# Designing an antibody Fv against a Prevotellaceae pseudouridylate synthase

This site on a pseudouridylate synthase from Prevotellaceae mixes charged and polar side chains with small hydrophobic patches, many of them on loops. A binder has to cover the greasy parts while offering partners to the polar groups it takes away from water.

Target sequence: MIDLNDIDIHELLPQQEPFVMVDKLTHFDEKKTCTRFTVRQDNLFVEAGRLDACALAENIAQTCAARLGYVNKYILKRAIQVGFIGAIRGMRVFDTPKVGDVLDTSIEVVEQIMDLTLVNAIVKMGEKTLATAEMKIALAEEVMQ

Starting Fv: VH: EVQLQQSGAELVKPGASVKLSCTASGFRFMYGHMHWVKQRPEQGLEWIGRIFRFNGKTKYDPKFQGKATITADTSSNTAYLQLSSLTSEDTAVYYCARLNNPYYWGQGTTLTVSS VL: DIVLTQSQKFMSTSVGDRVSVTCKASQNVNSFVAWYQQKPGQSPKALIYSASKRESGVPDRFTGSGSGTDFTLTISNVQSEDLAEYFCQQDLFFPYTFGGGTKLEIK

Here is the predicted structure of the unmutated complex.
Amino acid sequence: MIDLNDIDIHELLPQQEPFVMVDKLTHFDEKKTCTRFTVRQDNLFVEAGRLDACALAENIAQTCAARLGYVNKYILKRAIQVGFIGAIRGMRVFDTPKVGDVLDTSIEVVEQIMDLTLVNAIVKMGEKTLATAEMKIALAEEVMQ
Amino acid sequence: EVQLQQSGAELVKPGASVKLSCTASGFRFMYGHMHWVKQRPEQGLEWIGRIFRFNGKTKYDPKFQGKATITADTSSNTAYLQLSSLTSEDTAVYYCARLNNPYYWGQGTTLTVSS
Amino acid sequence: DIVLTQSQKFMSTSVGDRVSVTCKASQNVNSFVAWYQQKPGQSPKALIYSASKRESGVPDRFTGSGSGTDFTLTISNVQSEDLAEYFCQQDLFFPYTFGGGTKLEIK
């Protein structure tokens, strides 16, 4: 198992800055993936010193993408898939963070059928829960050629 | 190969305006931020502001509000820094830069404000 | 504005030595500090980002460390081409701010 501190999150994601909403992978196992993210003032979703609530959904989606990128690169040893399709259900937002706040996001696999994965997601700031959601993840097939 | 190519040195009189340019080549980050930085020997490096080229939105250090205007032309892959009401305090080297990985800096443009 | 203080304005060292350049932030910037090298007559060049990650093409004798408010750039096995000024910069809060610089001379 690779030391997660040696992984550049940009290697796991199709997004480039300034669209990246996770800073590092903090945990990975068979069912669980965790990421950490610091709210920077230059973040695209920051307005008046606070991160918009919709950014929490993007943070969850990119945590899912990071899991898939890790599996593809370090377990299956293949290129990062283009085309990531996800749907979020049951999103609840309890609070939004400020610039400088650190988010710890975890996703846990509930079920996997073929290339569809269902996860439960929690976004925390310290012990405070900021958001919860369910997420459906599927990979788009690469276009022939 | 990525390069940020800046316009040539400028000598201008107090009270005038100047527009400096920065053209990216070999660069695929057309949606990223382009920053402008001022350098004077005694004051060091000062961040002026940046433009997000995707939507044209700018952010400035309050010290440069009203002094600096940052614009971009996506068709020519060029960012601009306009400085108005020039004084001797505006004499400096001005850099355009990408201030995140991968990092790139232009070669700098020397602006001299003198009567 | 977040003030970045590089307490040593001037440092002198010899080829082969180990030298550390420090940077102290006036408030917590987590790990959002970059280090730049500026050789005489040149534009700045990034060495380190996110406090400790080395930019591509930078020799491994350059290392960054620290988090929060205290940051260090360490140059091991100093070479003659390391004659430059070194700046820290924070990019967590606007306005982005730079340290005042540390000029390194090689004896």
């Amino acid at each position: 198992m690779i030391d997660l501190n040696d992984i550049d999150i940009h290697e796991l994601l199709p997004q480039q800055e300034p669209f990246v909403m996770v800073d590092k992978l903090t945990h990975f196992d068979e069912k669980k993936t965790c990421t950490r993210f610091t709210v920077r003032q230059d973040n695209l979703f920051v307005e008046a010193g606070r991160l918009d609530a919709c950014a929490l959904a993007e943070n969850i989606a990119q945590t899912c993408a990071a899991r898939l990128g890790y599996v593809n690169k370090y377990i299956l040893k293949r290129a990062i898939q283009v085309g990531f399709i996800g749907a979020i259900r049951g999103m609840r937002v309890f609070d939004t963070p400020k610039v400088g706040d650190v988010l710890d996001t975890s996703i846990e696999v509930v079920e996997q059928i073929m290339d569809l994965t269902l996860v439960n997601a929690i976004v925390k700031m310290g012990e405070k829960t900021l958001a919860t959601a369910e997420m459906k993840i599927a990979l788009a097939e690469e276009v022939m050629q | 190969e990525v390069q940020l190519q800046q316009s040539g040195a400028e000598l201008v009189k107090p009270g005038a305006s100047v527009k400096l340019s920065c053209t990216a080549s070999g660069f695929r980050f057309m949606y990223g931020h382009m920053h402008w930085v001022k350098q004077r020997p005694e004051q060091g490096l000062e961040w002026i502001g940046r433009i997000f080229r995707f939507n044209g939105k700018t952010k400035y250090d309050p010290k440069f509000q009203g002094k600096a205007t940052i614009t971009a032309d996506t068709s020519s892959n060029t960012a601009y820094l306009q400085l108005s009401s020039l004084t001797s305090e505006d004499t400096a080297v001005y850099y355009c830069a990408r201030l995140n990985n991968p990092y790139y800096w232009g070669q700098g443009t020397t602006l001299t404000v003198s009567s | 504005d977040i003030v970045l203080t590089q307490s040593q304005k001037f440092m002198s060292t010899s080829v082969g030595d180990r030298v550390s350049v420090t940077c102290k932030a006036s408030q917590n910037v987590n790990s959002f500090v970059a280090w730049y090298q500026q050789k005489p007559g040149q534009s700045p060049k990034a060495l380190i980002y996110s406090a400790s990650k080395r930019e591509s093409g930078v020799p491994d004798r350059f290392t960054g460390s620290g988090s929060g408010t205290d940051f260090t750039l360490t140059i091991s096995n100093v070479q003659s081409e390391d004659l430059a000024e070194y700046f820290c910069q924070q990019d967590l809060f606007f306005p982005y701010t730079f340290g005042g610089g540390t000029k390194l001379e090689i004896k």

All structures and effects on binding here are computed, reflecting a prediction model's assessment of the interface rather than a measurement. Numbering runs sequentially along each chain, without an antibody scheme, and binder residues are labelled heavy or light.

## Around target T38, R40 and D42

The starting design is the current lead as the trials begin. Target D42 forms a salt bridge with heavy R50 and hydrogen bonds with heavy H33 and light Y96, while target R40 pairs with light D91.

Trial 1 combines heavy H33D with light N30H and gives a far poorer predicted binder. In the current lead, heavy H33 rests against target P18 as well as D42, and light N30 hydrogen-bonds to target T38. The variant cannot be placed reliably, so its contacts are unknown. An aspartate beside target D42 would plausibly repel it, but either swap could be responsible.

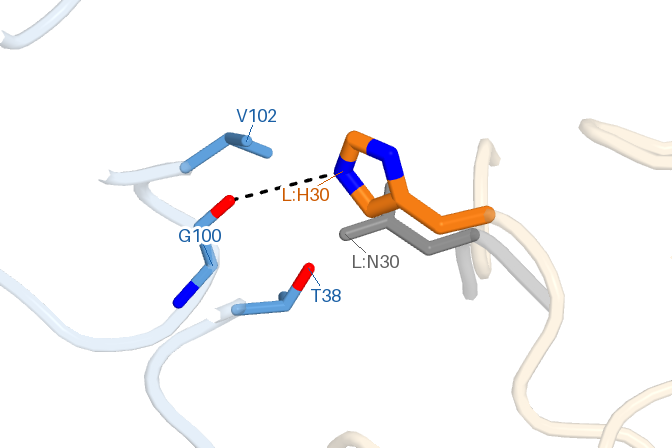
Light N30H near target T38, G100 and V102, with the old side chain gray, the new one orange and target residues blue. Here and below, any dashes link polar atoms that lie close in one sampled model; the text counts only contacts that most of the models share.

Trial 2, heavy H33R with light F94Y, comes out far behind in the prediction. Light F94 originally lies against target Q41 and D42, with a backbone hydrogen bond to Q41. No dependable complex emerges after the swaps. Arginine suits target D42 in charge but may be too long for the histidine's place, and the tyrosine's added hydroxyl is also a suspect.

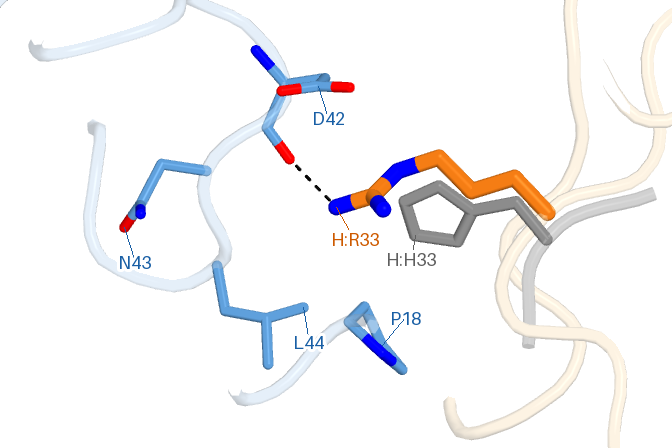
Heavy H33R beside target P18, D42, N43 and L44.

In trial 3, light F32L and light D91W are predicted to impair binding severely. Both positions serve target R40: the phenylalanine lies against it and target T38, and the aspartate balances its charge. The new arrangement is uncertain, but tryptophan cannot form that salt bridge, and leucine offers no flat ring.

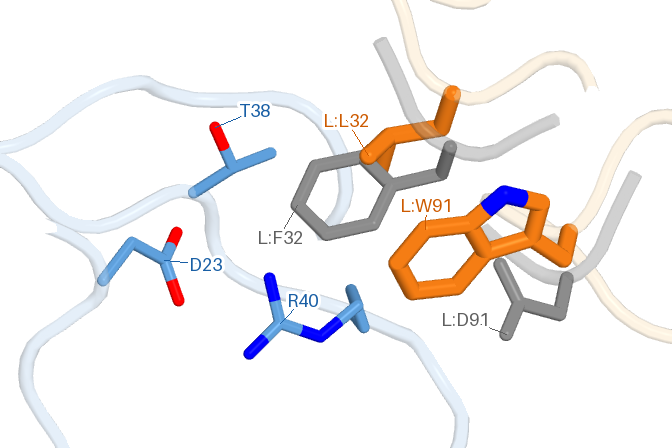
Light F32L and D91W with target D23, T38 and R40.

Trial 4 makes light N30L alone, and the result is expected to be a much weaker binder. Leucine is close to asparagine in size but cannot replace its hydrogen bond to target T38, and the variant finds no convincing position on the target. This suggests that the polar amide matters here.

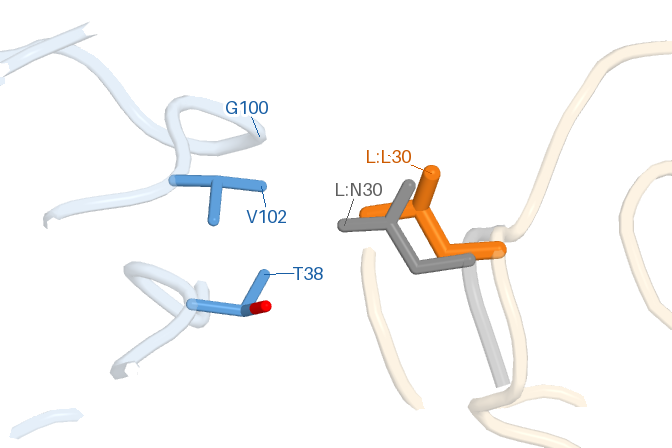
Light N30L near target T38, G100 and V102.

Trial 5, light F93S, is predicted to bind far more weakly. The phenylalanine covers target V99 and G100, whereas the serine variant yields no trustworthy complex. A small polar side chain probably cannot shield that nonpolar surface.

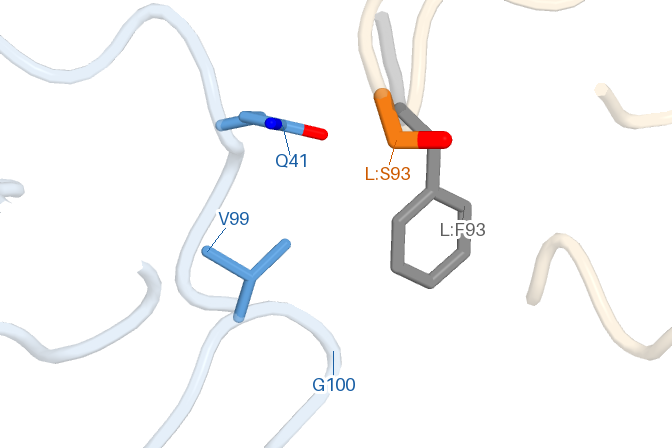
Light F93S, laid onto the earlier design's pose, with target Q41, V99 and G100.

## The heavy and light CDR3 loops

Trial 6 introduces heavy N101Y, which is predicted to improve binding and becomes the current lead. The asparagine has no stable target contact, but tyrosine reaches target H10, and an aromatic ring is a natural partner for histidine. Elsewhere, light Y49 also meets target H10, and heavy R98 gains a hydrogen bond to the backbone of target E17. Light F93 loses touch with target G100, apparently an affordable cost.

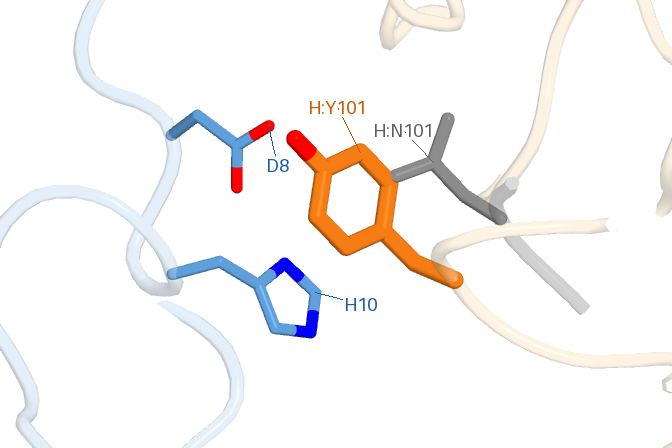
Heavy N101Y beside target D8 and H10.

Trial 7 adds light F94L and comes out ahead in the prediction, so the current lead now carries both swaps. Leucine keeps the same contacts with target Q41 and D42, including the backbone hydrogen bond, so these do not explain the gain. Around it, heavy K59 forms a salt bridge with target D42, light Y96 settles against that aspartate, and light L92 reaches target G100, while light Y49 leaves target H10. The smaller side chain may let its neighbours seat better.

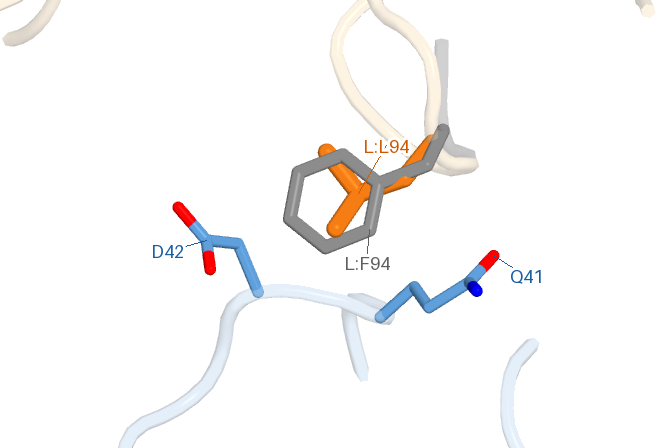
Light F94L with target Q41 and D42.

Trial 8 pairs heavy Y101Q with light L92A and is a much poorer predicted binder. One swap removes the ring against target H10. The other shortens a leucine that touches target R40 and G100 and shares a backbone hydrogen bond with target Q41. Lost packing is a reasonable guess, but the variant's placement is unreliable and the two effects cannot be separated.

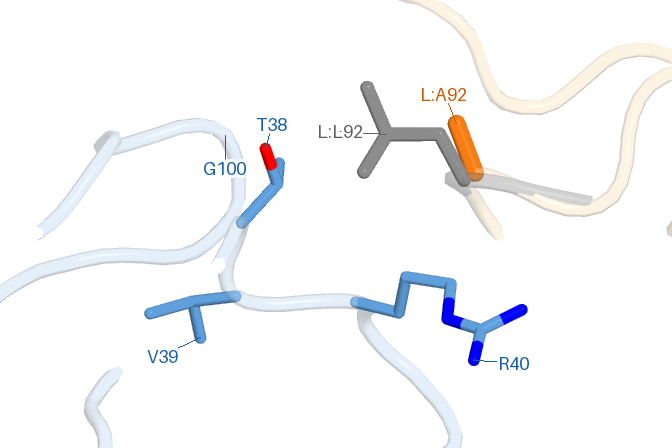
Light L92A, superimposed on the earlier design's pose, with target T38, V39, R40 and G100.

## The light framework and heavy CDR2

With light Y49L, trial 9 is predicted to bind more weakly than the current lead. This framework tyrosine hydrogen-bonds to target D8, while leucine makes no lasting contact. Heavy R98 also loses its bond to target E17, and light Y96 loses both its bond and its packing with target D42. The tyrosine may therefore help orient the whole Fv.

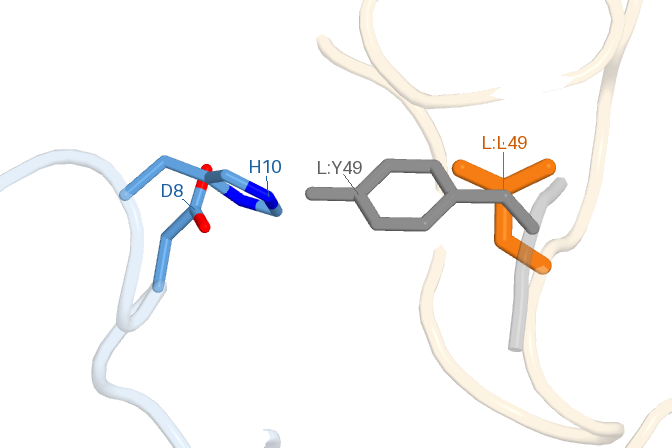
Light Y49L near target D8 and H10.

Trial 10, heavy F52W with light Y96R, comes out behind in the prediction. Heavy F52 covers the hydrophobic patch of target P18, F19 and L44, and tryptophan, though larger, misses P18. Light R96 only grazes target D42, where the tyrosine lies close and hydrogen-bonds, and the heavy K59 salt bridge disappears. An added positive charge near an aspartate does not guarantee a pairing, although either swap may account for the decline.

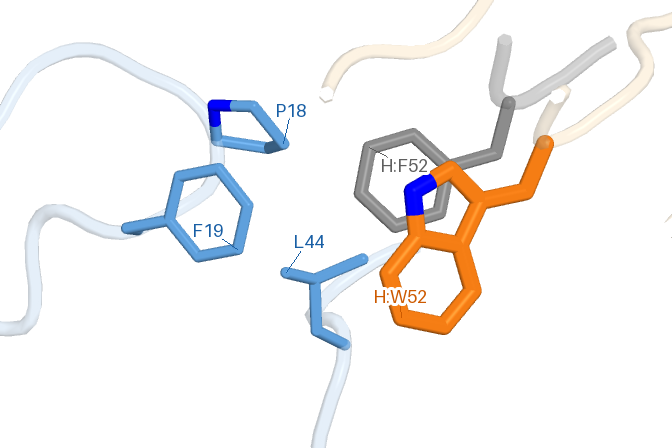
Heavy F52W with target P18, F19 and L44.

Trial 11 combines heavy F52I and light F93A, and is expected to be a far weaker binder. It removes aromatic rings from both the target P18, F19 and L44 patch and target V99. No reliable complex is found. The result fits the earlier light F93S trial, so it says little about isoleucine itself.

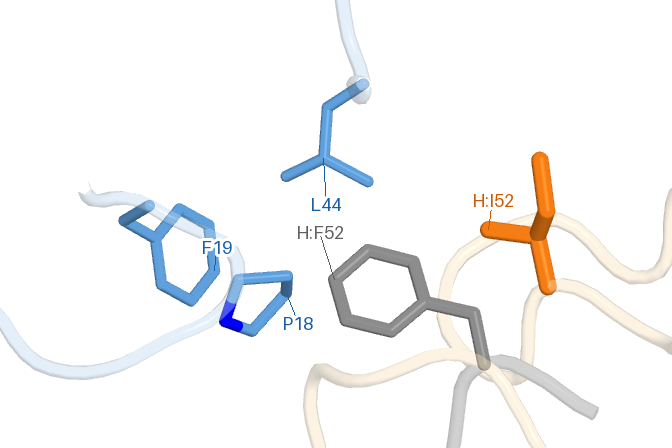
Heavy F52I with target P18, F19 and L44.

## Target E17, D23 and the neighbouring loops

Trial 12 brings in heavy N100Q and light F32K, is predicted to bind more tightly, and becomes the current lead. Heavy N100 simply touches target E17, whereas glutamine, one methylene longer, also hydrogen-bonds to it. Light F32 lies against target D23, T38 and R40. Lysine keeps the T38 and R40 contacts and forms a salt bridge with D23. Target R40 also gains a backbone hydrogen bond with light D91 and a hydrogen bond with light Y96. Each swap gives an acidic group a polar partner, which plausibly helps, but neither is tested alone.

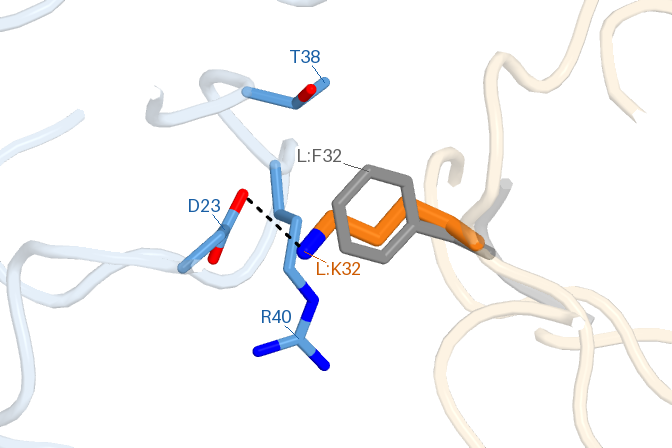
Light F32K beside target D23, T38 and R40.

In trial 13, heavy R98K and light L94Y give a poorer predicted binder. Lysine, shorter than arginine, does not keep the hydrogen bond to the backbone of target E17. Tyrosine preserves the leucine's contacts with target Q41 and D42. Although light D91 gains packing against target R40, heavy R50 loses its salt bridge to target D42, and heavy F52 lifts off target P18 and F19. Either the lost anchor or the added bulk could be shifting the heavy chain.

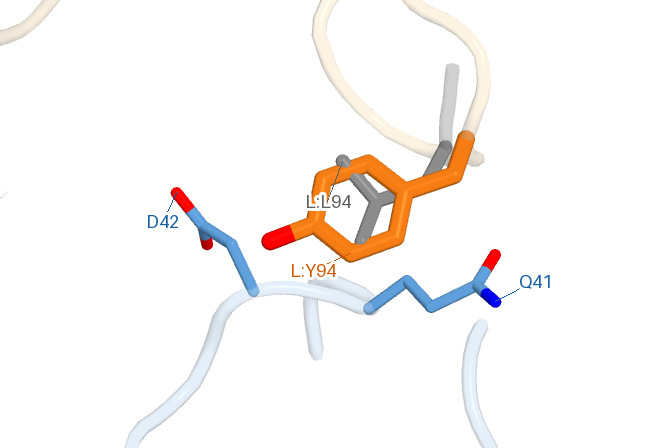
Light L94Y with target Q41 and D42.

Trial 14, heavy H35F with light L92F, is predicted to impair binding greatly. Heavy H35 only brushes target D42, and its replacement has no stable contact. Light F92 keeps the leucine's contacts and spreads onto target T38 and V39. Heavy Y101 gains a backbone bond with target E17, and heavy P102 meets target Q16.

However, light K32 leaves target T38 and sits near the like charge of target R40. Hydrogen bonds also vanish between heavy Q100 and target E17, and between light N30 and the backbone of target G100. The extra packing seems not to compensate for the disturbed polar network.

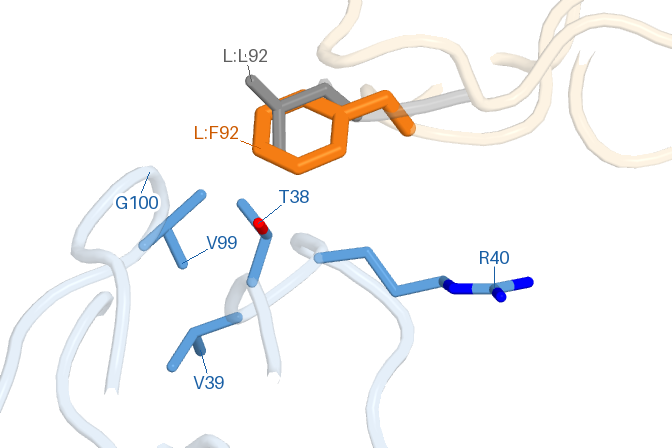
Light L92F with target T38, V39, R40, V99 and G100.

Trial 15 pairs heavy Y101H with light L92F and comes out far behind in the prediction. It alters the ring against target H10 and the leucine against target R40 and G100, leaving no credible complex to inspect. Both variants containing light L92F fare badly, which casts suspicion on that swap without isolating it.

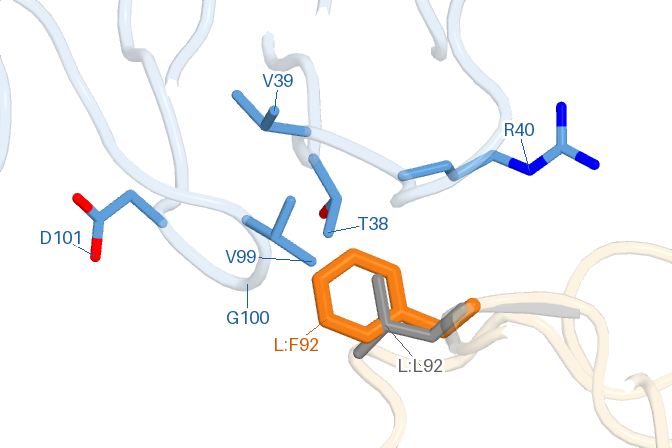
Light L92F, overlaid on the earlier design's pose, with target T38, V39, R40, V99, G100 and D101.

## The whole interface

The best design is the one from trial 12, carrying heavy N100Q and N101Y with light F32K and F94L. It is a far better predicted binder than the start, and its interface is modelled with confidence.

Final Fv: VH: EVQLQQSGAELVKPGASVKLSCTASGFRFMYGHMHWVKQRPEQGLEWIGRIFRFNGKTKYDPKFQGKATITADTSSNTAYLQLSSLTSEDTAVYYCARLQYPYYWGQGTTLTVSS VL: DIVLTQSQKFMSTSVGDRVSVTCKASQNVNSKVAWYQQKPGQSPKALIYSASKRESGVPDRFTGSGSGTDFTLTISNVQSEDLAEYFCQQDLFLPYTFGGGTKLEIK

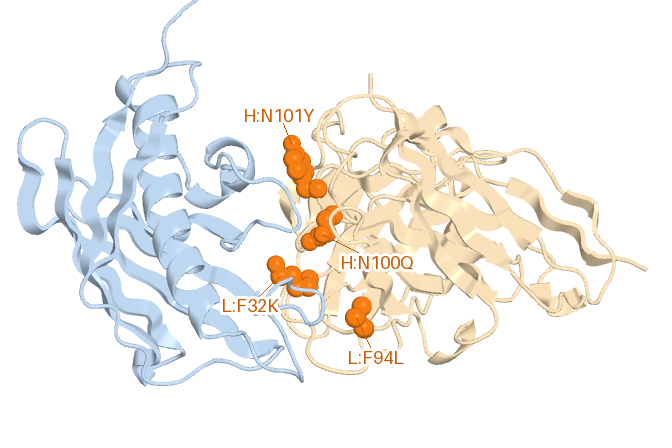
The final complex, with the target pale blue, the binder pale orange and side chains that differ from the start as orange spheres.

## What this target wants

The predictions favor well-placed partners for the target's charges. Target D42 takes heavy R50, heavy K59 and light Y96, while target R40 takes the acid at light D91. Lysine at light 32 and glutamine at heavy 100, favored as a pair, serve target D23 and E17, and heavy R98 holds the E17 backbone.

Single swaps give the firmest guidance. They favor tyrosine at heavy 101 against target H10, tyrosine at light 49 for target D8, asparagine at light 30 near target T38, phenylalanine at light 93 over target V99, and leucine over phenylalanine at light 94. Paired swaps more tentatively support keeping heavy H33 and F52 around target P18, and leucine at light 92.

In these predictions, the things to avoid are replacing hydrogen-bonding side chains with purely greasy ones, stripping cover from hydrophobic patches, and adding bulk or charge that unsettles the network around target R40 and D42.